Substitutions in a minibinder against the acetylase RimI

The target was the ribosomal protein S18 acetylase RimI from Bacteroidota.

Target sequence: MLEVINLIRTNSVNGDFKILVGELDRYLSGVNGDDDDFFRGHNKIDHLNHVIIAYSEGGAVGCGAFKVTMNKGVEIKRMYIRSEFRGNKIAVRILEELEKWARNEGFEHVVLETSKEMRSAIQLYRKKDYEVIPNYEPYTNMKSSICFKKIL

Starting binder sequence: MTERERRAEIRRQVRLLLQESGQVAILIAELEALARDGSPRARKRAREIIRDLEEAFRLIGEAIERLQAV

All structures and outcomes here came from computation, and no affinity was measured.

1. Carrying F57L/Q68L, the binder was predicted to bind far more weakly than the starting design, which remained the template (the best design so far). On the binder's second helix, Phe57 had packed against target loop residues Asn11, Val13 and His47, while Gln68 had touched target Ile8 and hydrogen-bonded to the Arg9 backbone. Leucine offers neither a broad ring nor a polar tip, so either substitution could explain why the variant had no reliable pose.

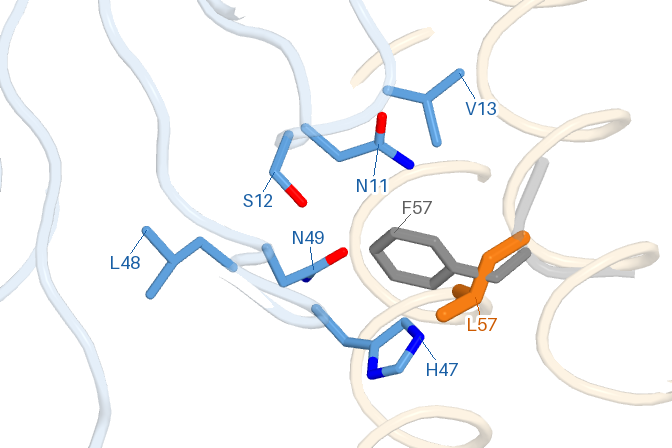
F57L, overlaid on the template pose near target Asn11, Val13 and His47, with the old side chain gray, the new one orange and target residues blue. Only one of the repeated predictions is pictured each time, with dashes for its possible hydrogen bonds; some don't hold up in repeat predictions, and the text doesn't count them.

2. The predicted effect of G61Q/E65S on binding, judged against the template, was a large reduction. In the second helix, Gly61 had grazed target Asn11 and Val13, and Glu65 had packed against target Asn14 and hydrogen-bonded to the Gly15 backbone. The variant could not be placed with confidence. Glutamine may have crowded the loop, or serine may have been too short to reach it.

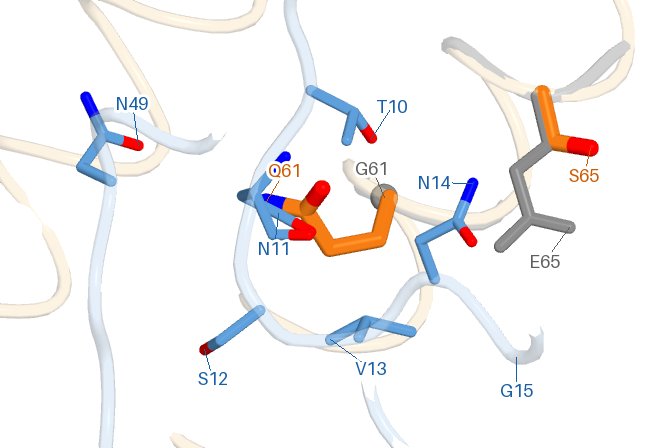
G61Q/E65S, overlaid on the template pose beside target Asn11, Val13, Asn14 and Gly15.

3. Binding was modelled for E32T, which helped, and this variant became the template. Glu32, on the first helix, had only brushed target His47, and Thr32 made no lasting contact. Elsewhere, binder Ser21 gained a hydrogen bond to target Asn11, while binder Arg58 loosened from target Val13. The benefit may have been indirect, since the contacts at position 32 did not explain it.

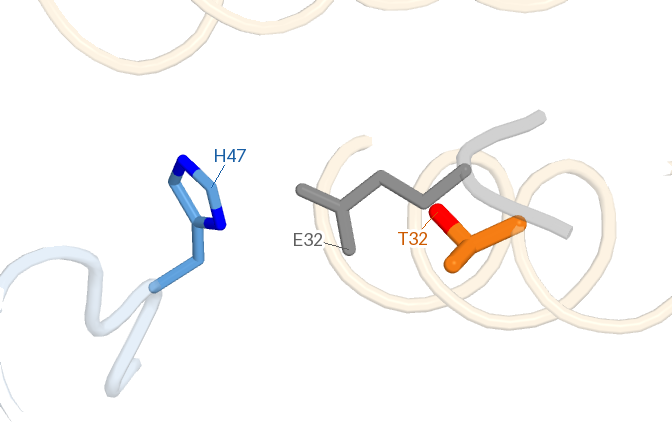
E32T, shown with target His47.

4. The predicted affinity of the I28N/G61M/E65S variant was far lower than the template's, and it was set aside. Ile28, on the first helix, had packed against target His47, and asparagine offered less nonpolar surface for that role. The other substitutions again put bulk at binder position 61 and shortened the side chain facing target Asn14. With no dependable pose, their effects could not be separated.

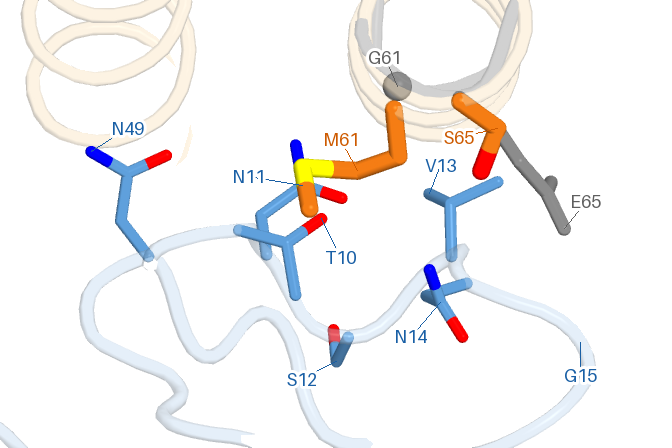
G61M and E65S, overlaid on the template pose near target Asn11, Val13, Asn14 and Gly15.

5. E54Y/E65D merited a look because it greatly impaired predicted binding, leaving the template in place. Glu54, on the second helix, had both packed against and hydrogen-bonded to target His47, an arrangement that a bulky tyrosine might disturb. Asp65 kept the charge of glutamate but had less reach toward target Asn14 and Gly15. No convincing complex emerged to show which mattered.

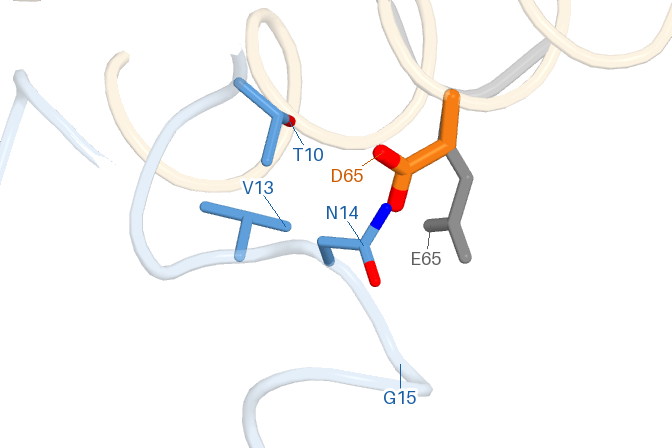
E65D, overlaid on the template pose beside target Asn14 and Gly15.

6. With L18M/I28V/F57V, the binder was severely impaired in modelled binding relative to the template and lacked a reliable pose. Leu18, on the first helix, had nestled among target Arg9, Thr10, Asn11 and Trp101, with a backbone hydrogen bond to Asn49. Methionine changed its shape, while the valines trimmed binder side chains that had met target His47. All were hydrophobic, suggesting that size and fit mattered as well as nonpolar character.

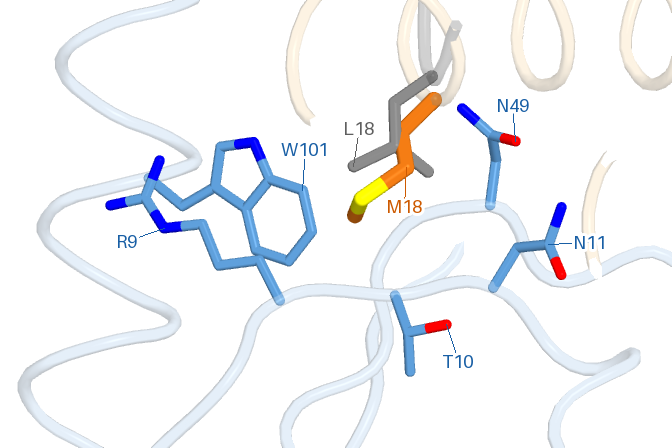
L18M, overlaid on the template pose among target Arg9, Thr10, Asn11, Asn49 and Trp101.

7. The computed effect of A25R/I28L on binding was a reduction, so the template was kept. On the first helix, Arg25 packed against target His47, which Ala25 had scarcely reached, and Leu28 preserved the contact made by isoleucine. However, binder Ser21 lost its hydrogen bond to target Asn11. Added packing at one loop may have come at the expense of fit at the other.

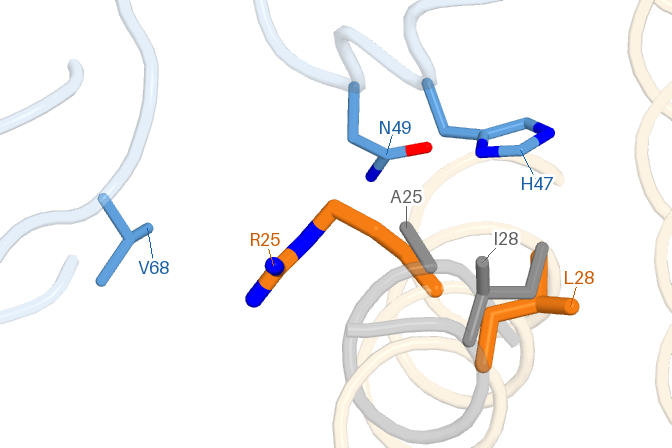
A25R/I28L, shown with target His47, Asn49 and Val68.

8. Binding was evaluated for L18Q/E65A, which hurt it badly in the prediction, and the template stood. Glutamine put a polar amide where Leu18 had packed against target Trp101 and the Arg9 to Asn11 stretch. Alanine removed most of the side chain that had met target Asn14 and Gly15. Either loss might account for the absence of a trustworthy pose.

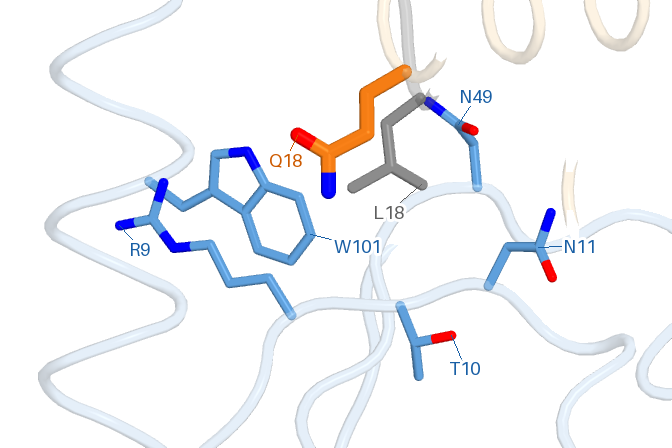
L18Q, shown with target Arg9, Thr10, Asn11, Asn49 and Trp101.

9. The R58E/Q68Y variant's expected affinity was higher than the template's, and both substitutions were carried forward. On the second helix, Glu58 packed against target Val13, which Arg58 had only skimmed. Tyr68, like glutamine, contacted target Ile8 and hydrogen-bonded to the Arg9 backbone. Its ring plausibly suited the nonpolar isoleucine while its hydroxyl served the strand backbone, but neither substitution was tested alone.

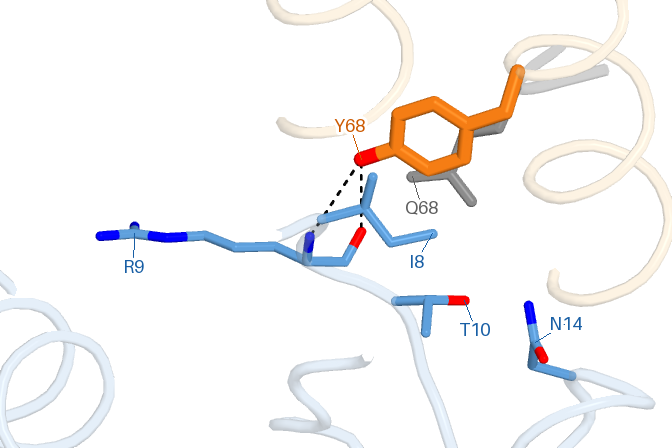
Q68Y, shown with target Ile8, Arg9, Thr10 and Asn14.

10. L18T/S21Y/Y68G was of interest because it sharply weakened predicted binding, and it was not adopted. Threonine was smaller and more polar than Leu18, and glycine removed the side chain lying against the target strand. Tyrosine placed a large ring where binder Ser21 had hydrogen-bonded to target Asn11 and Asn49. The variant found no credible pose, and any of these changes could have been responsible.

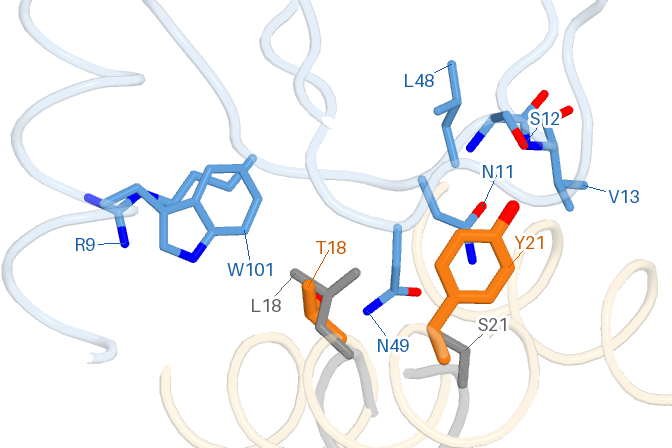
L18T and S21Y, overlaid on the template pose near target Arg9, Asn11, Asn49 and Trp101.

11. Carrying Y68V alone, the binder was predicted to be far weaker than the template, which was retained. Tyr68 had packed against target Ile8 and bonded to the Arg9 backbone, whereas the valine variant could not be positioned reliably. Glutamine and tyrosine had both been accommodated here, so the position probably needed length, a hydrogen-bonding tip, or both.

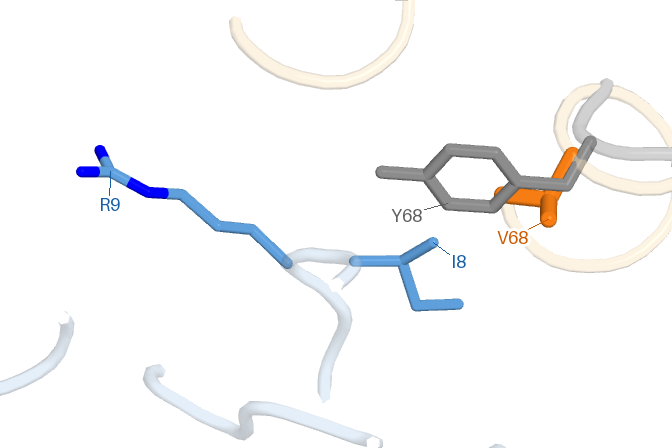
Y68V, overlaid on the template pose beside target Ile8 and Arg9.

12. The predicted effect of L18Q/E65A, now made on the template containing Glu58 and Tyr68, was again a large reduction. As before, no dependable pose was found. The improved template apparently could not compensate for altering both the leucine against target Trp101 and the glutamate against target Asn14.

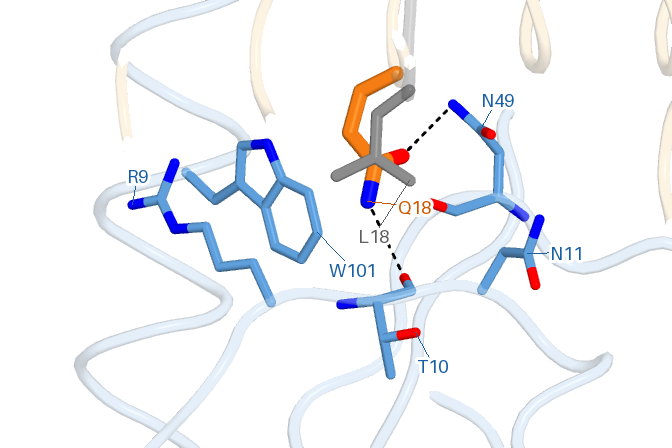
L18Q, shown among target Arg9, Thr10, Asn11, Asn49 and Trp101.

13. Binding was computed for E65Q, which neither helped nor hurt appreciably, so the template kept Glu65. Glutamine reproduced both the packing against target Asn14 and the hydrogen bond to the Gly15 backbone. The two side chains have nearly the same shape, which suggested that negative charge was unnecessary here.

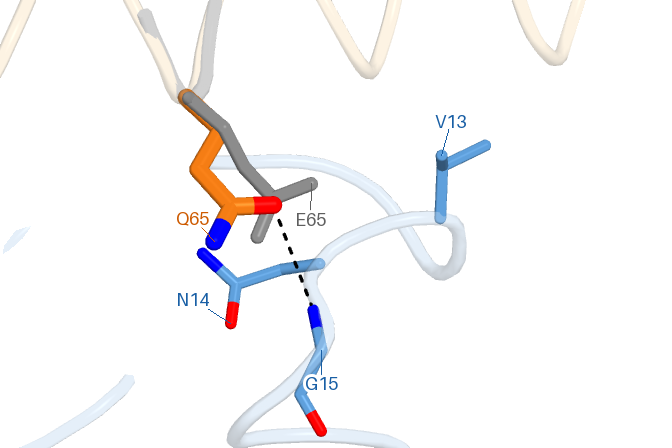
E65Q, shown with target Val13, Asn14 and Gly15.

14. The A25L/T32E/E65V variant's predicted affinity exceeded the template's, and it became the new template. Leu25 packed against target His47 and Asn49, where alanine had merely grazed His47. The restored Glu32, like threonine, made no stable contact. Val65 still packed against target Asn14 but gave up the Gly15 hydrogen bond, which was therefore dispensable in this setting. Binder Gly22 also lost its backbone bond to target Asn49, and binder Ile28 its contact with His47. The packing of Leu25 may have outweighed these losses, although its contribution was not isolated.

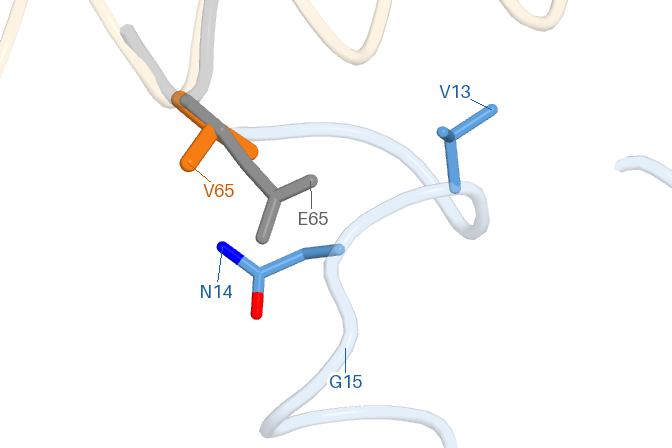
E65V, shown with target Val13, Asn14 and Gly15.

15. L18V/F57Y/Y68F deserved attention because it greatly impaired modelled binding, and the template was unchanged. Valine shortened the side chain facing target Trp101, and Tyr57 added a hydroxyl where phenylalanine had fitted among target Asn11, Val13 and His47. Phe68 kept the ring that had packed against target Ile8 and Arg9 but lacked the hydroxyl for bonding to the backbone. Without a reliable pose, the loss could not be assigned to any one of these.

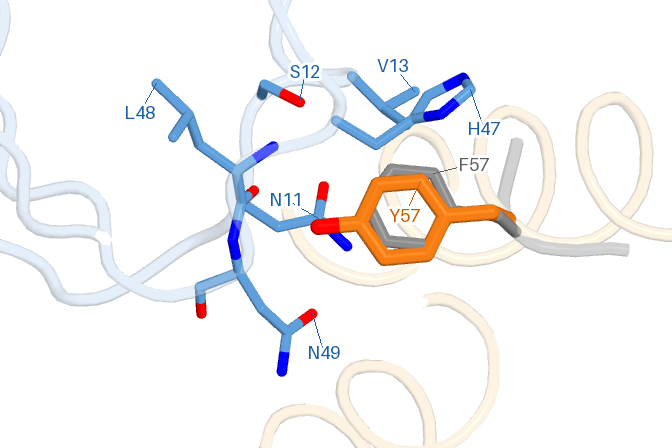
F57Y, overlaid on the template pose near target Asn11, Val13 and His47.

16. With E54L/E62A/Y68I, the binder fell far below the template in predicted binding and had no convincing pose. On the second helix, Glu54 had packed against target His47 and Glu62 against target Val13. Isoleucine at 68, like valine, was short and unable to hydrogen-bond to the target's Arg9 backbone. That might have been enough, though replacing the glutamates could also have contributed.

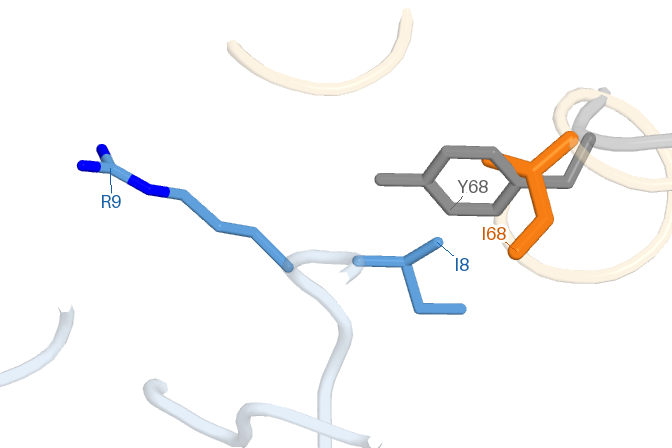
Y68I, overlaid on the template pose beside target Ile8 and Arg9.

The best design overall was variant 14, which differed from the start by A25L/R58E/E65V/Q68Y. It was predicted to bind far better than the starting design, with a confidently modelled interface.

Final binder sequence: MTERERRAEIRRQVRLLLQESGQVLILIAELEALARDGSPRARKRAREIIRDLEEAFELIGEAIVRLYAV

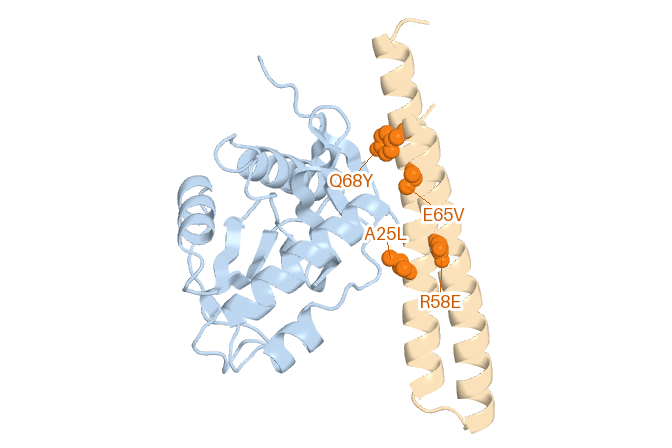
The final complex, with the target pale blue, the binder pale orange and the side chains that differ from the start as orange spheres.

The predictions favored a binder that covered the target's Ile8 to Thr10 strand and the loops around Val13 and His47. On the binder's first helix, this meant leucine at 18 against target Arg9 to Asn11 and Trp101, a small serine at 21 bonding to Asn11 and Asn49, and leucine at 25 against His47 and Asn49. On the second, it meant phenylalanine at 57 between the loops and a long hydrogen-bonding residue, tyrosine in the best design, at 68. Binder Glu54, Glu62 and Ile64 added packing against target His47, Val13 and Thr10, respectively. Position 65 accepted glutamate, glutamine or valine against target Asn14.

The clearest thing to avoid was a short nonpolar side chain at binder position 68. The predictions also disfavored every variant that replaced Leu18, Ser21, Glu54 or Phe57, enlarged Gly61, or put serine, alanine or aspartate at 65, although those substitutions were only ever tested in combination.